The binder covers a patch of β-strands on a bacterial cupin type-2 domain-containing protein. Aliphatic, aromatic and polar side chains share the middle of this surface, with a valine-bearing loop on one side, a short turn on the other and charged residues around the rim.

Target sequence: MKRILLATCLLMTVACNSKTSTAMQTTTEPVFGLGVPVSDNFTGAAWLRTLSAEPGYDCQIYNVTFAPSTRNYWHRHAVGQILLCTEGIGFYQEQGAPARRLIPGDVVNIPAGTIHWHGAAPDSRFTHIGITPEASRNQVEWLGEVTDEEYNRATE

Starting binder, a helical minibinder of 65 residues: DEEIQKEKEKLVAKFMKQVKHVKDPEEKYKEMNKFLEKVKNGDSGLSDKDIERLKLYIQIVLFFI

In silico complex, binder last:
Amino acid sequence: MKRILLATCLLMTVACNSKTSTAMQTTTEPVFGLGVPVSDNFTGAAWLRTLSAEPGYDCQIYNVTFAPSTRNYWHRHAVGQILLCTEGIGFYQEQGAPARRLIPGDVVNIPAGTIHWHGAAPDSRFTHIGITPEASRNQVEWLGEVTDEEYNRATE
Amino acid sequence: DEEIQKEKEKLVAKFMKQVKHVKDPEEKYKEMNKFLEKVKNGDSGLSDKDIERLKLYIQIVLFFI
Repeated sequence: MKRILLATCLLMTVACNSKTSTAMQTTTEPVFGLGVPVSDNFTGAAWLRTLSAEPGYDCQIYNVTFAPSTRNYWHRHAVGQILLCTEGIGFYQEQGAPARRLIPGDVVNIPAGTIHWHGAAPDSRFTHIGITPEASRNQVEWLGEVTDEEYNRATE
Repeated sequence: DEEIQKEKEKLVAKFMKQVKHVKDPEEKYKEMNKFLEKVKNGDSGLSDKDIERLKLYIQIVLFFI
């Protein structure tokens, strides 16, 4: 009886390692999840997962992951946006200002009407929580691609 | 729960494929409403409350696209 139990445990361990290794190597999940791919108004690959979108809250909370060098277009929010940086290295730039480097734990309070972009550093994935306050009246206006020249100057 | 969130994410991905060539934001919004009516009238298993949450999820994605 003891030798049969030992053989059974060994076989289960090998099977688990094979399945676990394959699954873990093909998908690296950020803490709050990767979500669905988004492409319009982004240069590069990005994903968005909704964390909170309760109808009565008028506040939306979501997780955004940017592949290396990926950034959104120039844009502005009617009321503003809050970024909570959780993973990797990113950049945030207001039009006409130097970019700010972002690391885990950084908070960005994006003022109403401020033209800006944010995204990943050239050699790092970047993940942040986004918060849209007063969501029912907080429209976004997209103003065009952040060019490679603009991005390279900002991330130097 | 986790299963309902995964179903909403699947539906969002399906919607995004349907509108990927639509450029006009007003047309995207009309397509969203048509899509949500199909989900409401279909066999998704989503409650009316979860369909409201799905609408808000799609609206977040539309603001980023």

The binder's third helix lies across the strands, placing its Ile60 against target Leu48, Thr50, Gln60 and Tyr62. Its first helix meets target Val36 and Arg49, and its second reaches target Asp40. All structures and binding effects described here come from modelling, and none has been measured. Each mutant is made from, and compared with, the working design, meaning the best sequence up to that point.

F64N/I65H, at the binder's C-terminus, is predicted to bind better than the starting sequence. Phe64 lies against target Phe42, Leu48 and Tyr62, whereas Asn64 hydrogen-bonds to target Gln60. Position 65 trades target Val38 for Phe42, Leu48 and Trp142, so the histidine may take over part of the phenyl ring's job. The two swaps cannot be judged separately, and both enter the working design.

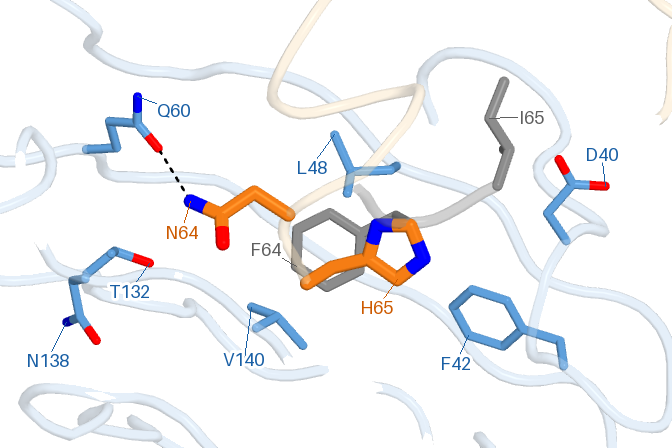
F64N and I65H near target Phe42, Leu48 and Gln60, with the old binder overlaid on the new pose, old side chains gray, new ones orange and target residues blue. The close-ups each come from a single predicted structure, whose polar contacts are dashed; the text goes by what most predictions agree on, which may be fewer bonds.

A13V/K17E/K28R gives a predicted gain. Ala13 only grazes target Val36, while the larger Val13 rests against it, a plausible source of extra hydrophobic burial. Arg28 keeps the salt bridge that lysine makes to target Asp40, and position 17 has no lasting contact in either form. All three swaps are carried forward.

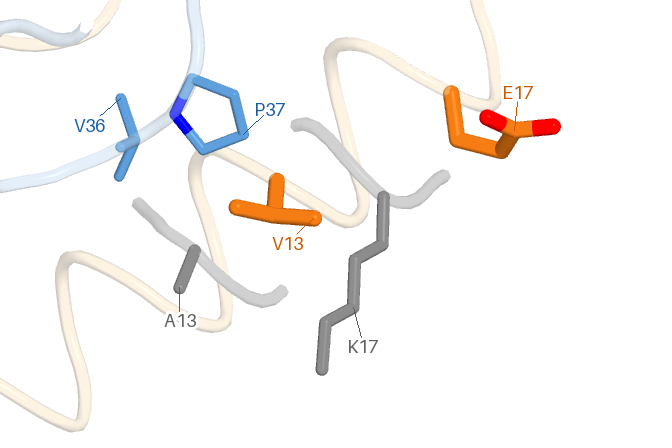
A13V and K17E, shown with target Val36 and Pro37.

V12H/M16H/I60E is predicted to bind far worse. In the working design, Val12 touches target Val36, Met16 has no stable partner, and Ile60 sits on target Leu48, Gln60 and Tyr62. The mutant cannot be placed reliably, so its contacts are unknown. Burying a carboxylate at position 60 could be costly, though the histidines may contribute too. The mutant is dropped.

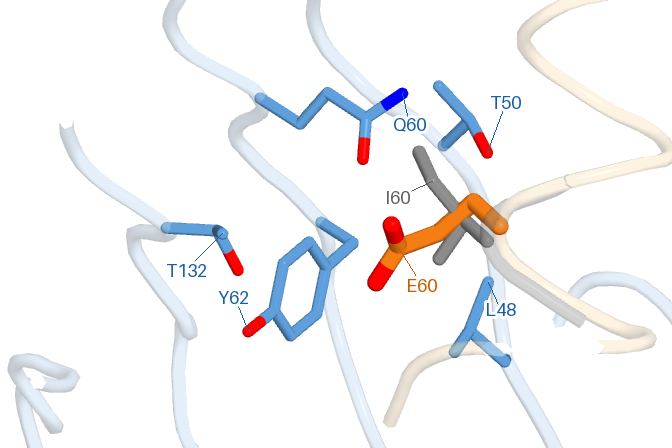
I60E, shown with target Leu48, Gln60 and Tyr62.

With R53V/Y57R, predicted binding is much weaker. Val53 touches target Pro55 but cannot reproduce the arginine's salt bridge to target Glu54. Tyr57 spans target Val36, Leu48, Arg49 and Thr50 and hydrogen-bonds to the Leu48 backbone; of these partners, Arg57 keeps only Thr50. Binder Lys49 picks up a salt bridge to target Glu54, apparently without making up the difference. Neither swap is kept.

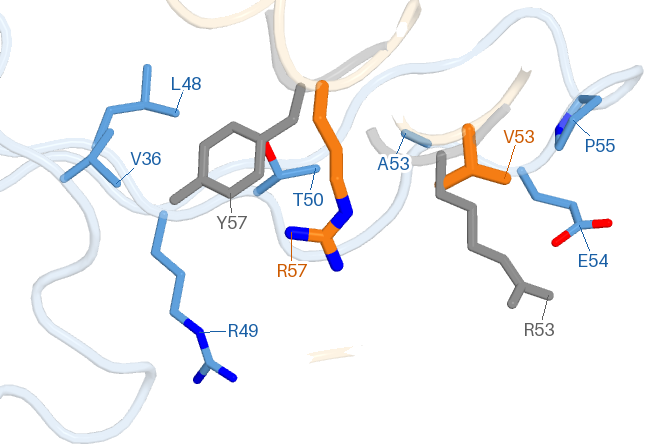
R53V and Y57R beside target Leu48, Thr50, Glu54 and Pro55.

R53K/Y57Q leaves predicted binding essentially unchanged. Lys53 preserves the salt bridge to target Glu54, while Gln57, like Arg57 before it, retains only target Thr50. The tyrosine's broad footprint therefore seems dispensable, and the previous loss may reflect the missing charge at 53, the added charge at 57, or both. The working design stays as it is.

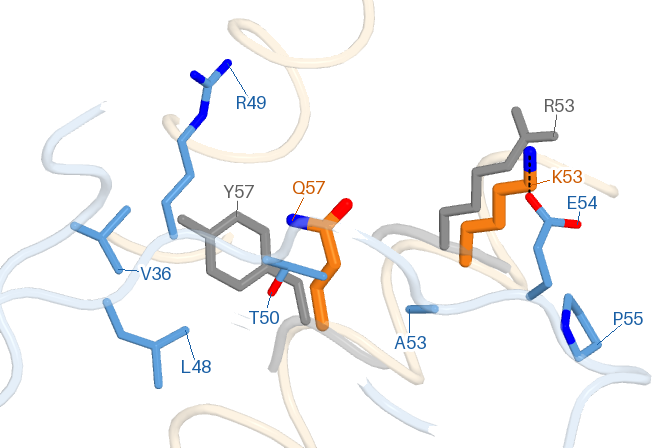
R53K and Y57Q beside target Leu48, Thr50 and Glu54.

E2L/R28A/I60K brings a predicted loss. Ala28 gives up the salt bridge to target Asp40. Lys60 still lies along target Leu48 and Tyr62 and adds a hydrogen bond to target Thr132, but loses the isoleucine's contact with target Gln60. Position 2 has no persistent contact before or after. Either the broken ion pair or the charge on a largely nonpolar site could be responsible, and the swaps are discarded.

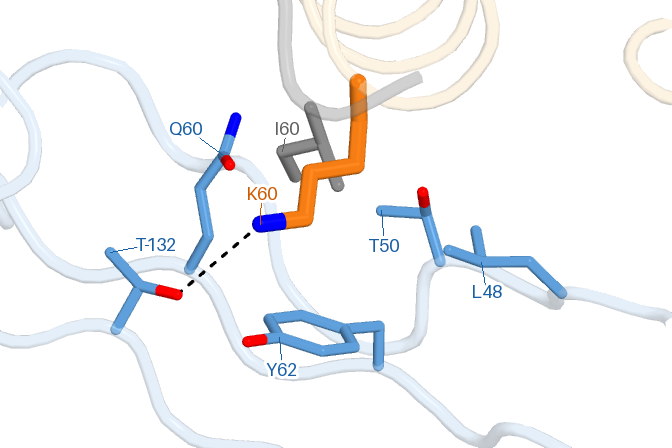
I60K among target Leu48, Gln60, Tyr62 and Thr132.

Y57F/V61A is predicted to bind more tightly. Without its hydroxyl, the ring at 57 loses the hydrogen bond to the target Leu48 backbone and settles over target Thr50 and Ala53. Ala61 merely brushes target Val38, which Val61 contacts fully, and binder Gln5 gains a hydrogen bond to the target Thr50 backbone. The smaller side chains may let the helix seat more comfortably, although the contacts alone do not explain the gain. Both swaps join the working design.

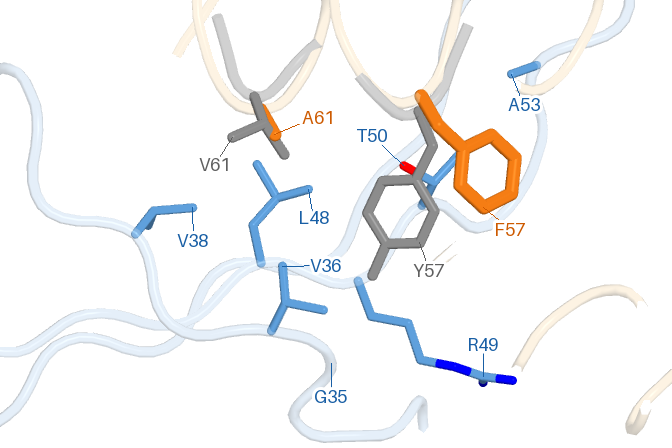
Y57F and V61A with target Val38, Leu48, Thr50 and Ala53.

For R28W/L56Q, the predicted loss is large. Trp28 finds nothing to replace the salt bridge to target Asp40. Leu56 covers target Ala53, Glu54 and Pro55; Gln56 keeps the alanine and proline and hydrogen-bonds to target Gln60. The whole binder also shifts, bringing its Phe63 against target His77, Thr132 and Asn138. The arginine may help hold the original pose, but the two effects are not separable. The mutant is set aside.

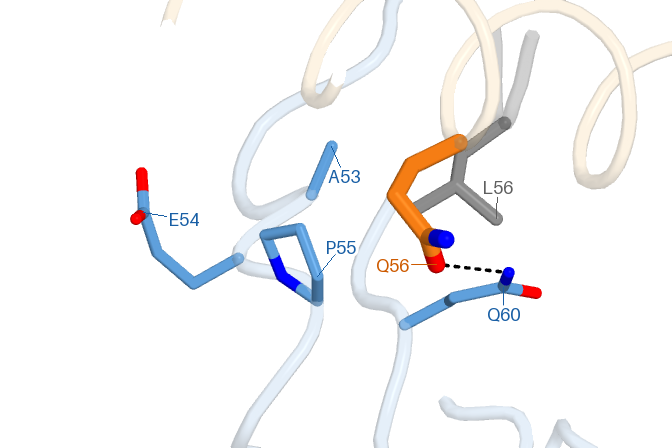
L56Q next to target Ala53, Glu54, Pro55 and Gln60.

R53M/F57L sharply reduces predicted binding. Met53 touches target Ala53 but has no charge with which to pair with target Glu54. Leu57 holds on to target Thr50 and loses the ring's contact with target Ala53. As with Val53, an uncharged residue here accompanies a large loss, which suggests that the salt bridge matters, though position 57 changes in both mutants. The working design keeps Arg53 and Phe57.

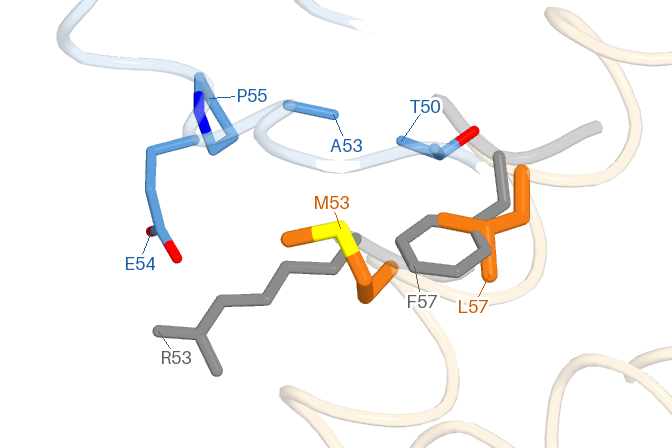
R53M and F57L with target Thr50, Ala53 and Glu54.

After M16Q/D24S, predicted binding is about the same. Met16, which in the current working design leans on target Val36, becomes a glutamine that hydrogen-bonds to the backbone of target Pro37, perhaps an even trade. Position 24, in a binder loop, engages the target in neither form. The swaps are not adopted.

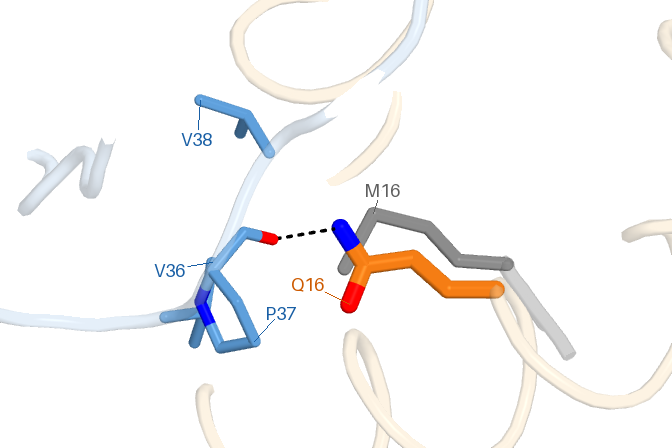
M16Q beside target Val36, Pro37 and Val38.

E52K/I60R is predicted to bind more weakly. Position 52 only skims target Pro55 with either charge. Arg60 keeps the isoleucine's partners, target Leu48, Gln60 and Tyr62, and adds hydrogen bonds to target Gln60 and Thr132. These extra contacts may fail to repay the cost of stripping water from a guanidinium group. Glu52 and Ile60 stay in the binder.

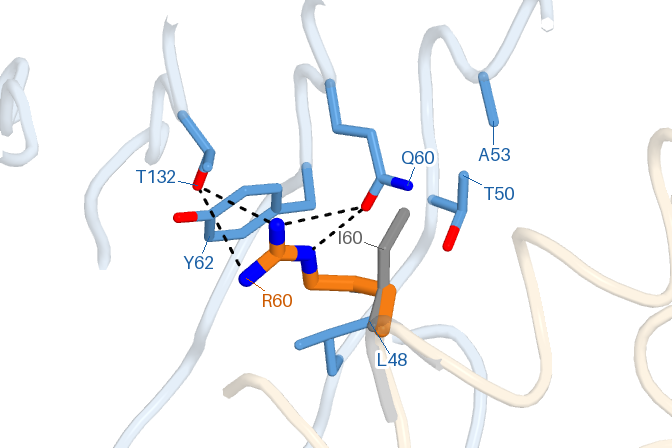
I60R among target Leu48, Gln60, Tyr62 and Thr132.

Q5F/M16K/L62M results in weaker predicted binding. Phe5 lies against target Arg49 and Thr50 but lacks the glutamine's hydrogen bond to the Thr50 backbone. Lys16 leaves target Val36 to bond with the backbone of target Pro37, and Met62 loses the leucine's marginal contact with target Asp40. Since Gln16 makes a similar exchange without evident harm, the lost bond at 5 or the new charge at 16 is a reasonable suspect. None of the swaps is retained.

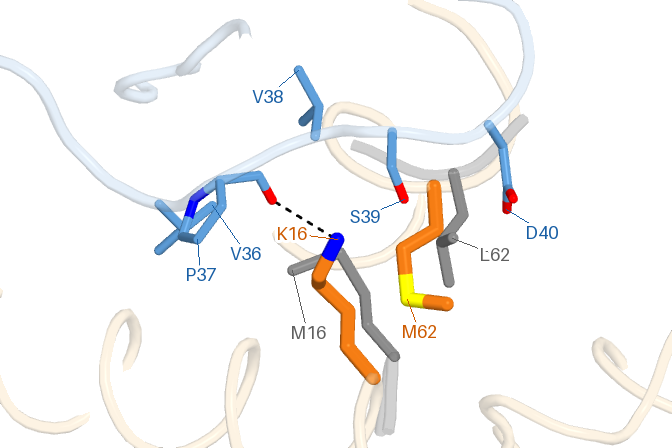
M16K and L62M along the target loop from Val36 to Asp40.

E2Y/I60F/N64E produces a large predicted loss. Glu2 forms a salt bridge with target Arg49 in the current working design; Tyr2 gives it up, and binder Lys6 ends up near that arginine's like charge. Phe60 meets the same target residues as isoleucine, and Glu64, like the asparagine at this stage, is only just in reach of target Gln60 and Val140. Poorer electrostatics and crowding by the ring are both possible causes. The mutant is not taken further.

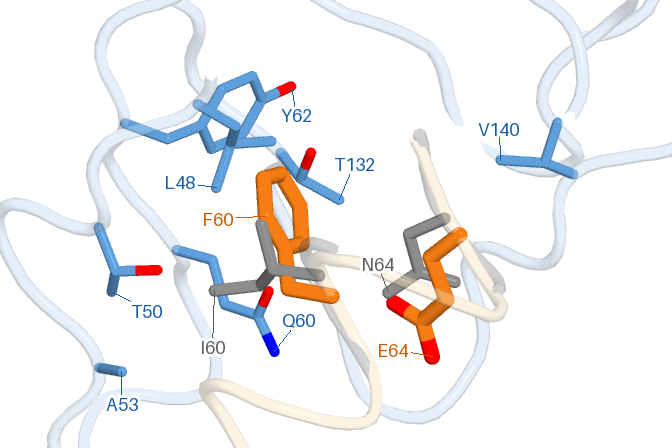
I60F and N64E with target Leu48, Gln60, Tyr62 and Val140.

A61Y/F63W is predicted to bind worse. Tyr61 reaches well beyond the alanine, contacting target Val36, Val38 and Leu48 and hydrogen-bonding to the Leu48 backbone. Meanwhile binder Met16 loses target Val36, and binder Phe57 loses target Ala53. Position 63 stays peripheral, near target Val140. The added bulk may displace useful neighboring contacts, and both swaps are left behind.

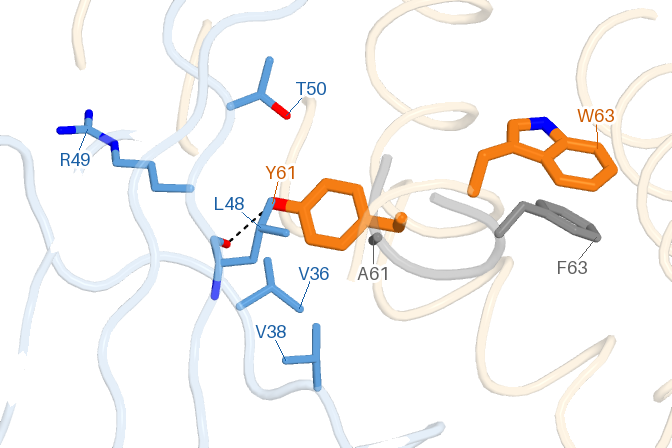
A61Y and F63W, shown with target Val36, Val38 and Leu48.

P25K/K49H/R53K makes no appreciable difference to predicted binding. Lys53 preserves both the contact and the salt bridge with target Glu54, again suggesting that either cation serves. Two previously unengaged positions come into range: His49 hydrogen-bonds to target Glu54 and touches target Pro55, while Lys25 grazes target Val140. These additions bring no evident net benefit, so the working design stands.

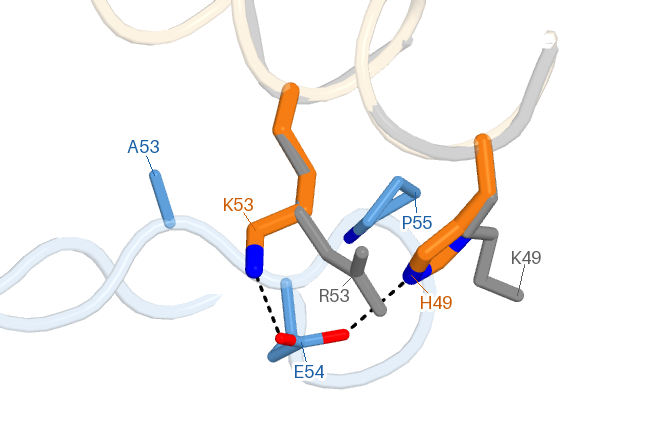
K49H and R53K near target Ala53, Glu54 and Pro55.

With P25K/Y29K/L56N, predicted binding is effectively unchanged. Asn56 gives up the leucine's contacts with target Glu54 and Pro55, but stays on target Ala53 and hydrogen-bonds to its backbone, which may compensate. Lys25 lightly brushes target Gln139 and Val140, and position 29 has no stable contact either way. A polar residue can thus be tolerated at 56, so polarity alone is unlikely to explain the R28W/L56Q result. These swaps are not carried forward.

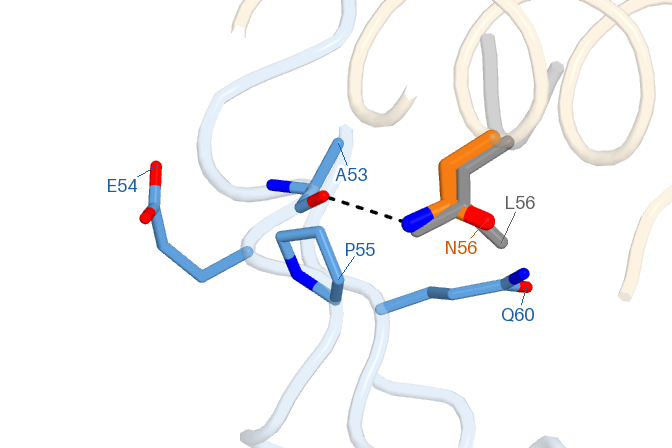
L56N next to target Ala53, Glu54 and Pro55.

F57S/N64W reduces predicted binding. Ser57 still meets target Thr50 but no longer reaches target Ala53. Trp64, despite its size, makes no more than the asparagine's glancing contact with target Gln60 and Val140. Because glutamine is tolerated at 57, the missing ring may not be the whole story; serine's shortness or a poorly accommodated tryptophan could also count. Neither swap is accepted.

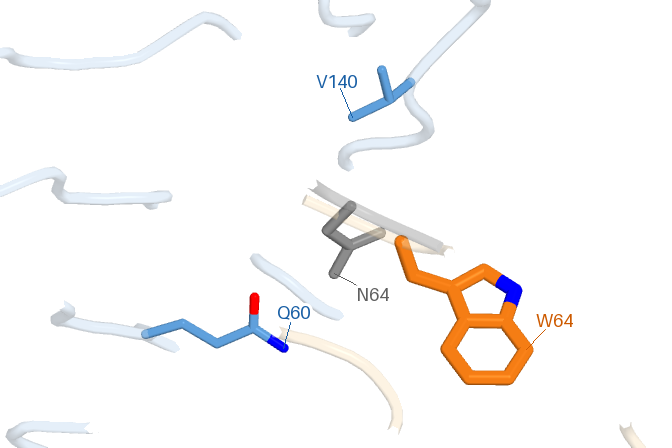
N64W near target Gln60 and Val140.

The best design overall is the working design reached with Y57F/V61A. It carries A13V/K17E/K28R/Y57F/V61A/F64N/I65H, is predicted to bind far better than the starting binder, and has a confidently modelled interface.

Final sequence: DEEIQKEKEKLVVKFMEQVKHVKDPEERYKEMNKFLEKVKNGDSGLSDKDIERLKLFIQIALFNH

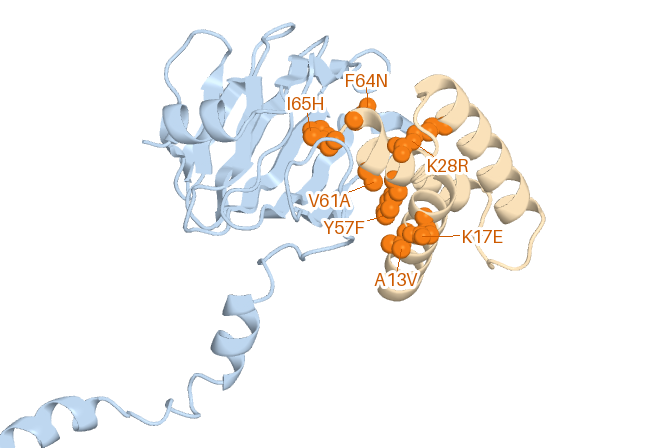
The whole final complex, with the target pale blue, the binder pale orange and side chains that differ from the start as orange spheres.

Every mutant combines swaps, so the preferences at individual positions are inferences. At the center, the predictions favor a branched aliphatic residue, binder Ile60, on target Leu48, Gln60 and Tyr62. Mutants with glutamate, lysine, arginine or phenylalanine there are all predicted to bind worse. Nearby they favor Phe57 over target Thr50 and Ala53, paired with a small Ala61, although glutamine at 57 can stand in for the original tyrosine. Binder position 56 accepts leucine or asparagine against target Ala53, and the C-terminus does well with Asn64 and His65, the latter resting on target Leu48.

Around the rim, the predictions favor complementary charges: arginine or lysine at binder 53 for target Glu54, a cation at binder 28 for target Asp40, and binder Glu2 and Glu9 for target Arg49. On the first helix they favor Gln5 bonded to the target Thr50 backbone and Val13 against target Val36, with methionine or glutamine at 16. The changes to avoid are those that break these salt bridges, put a charge at binder position 60, or add large rings across binder positions 60 to 64, even when the new side chain makes more contacts.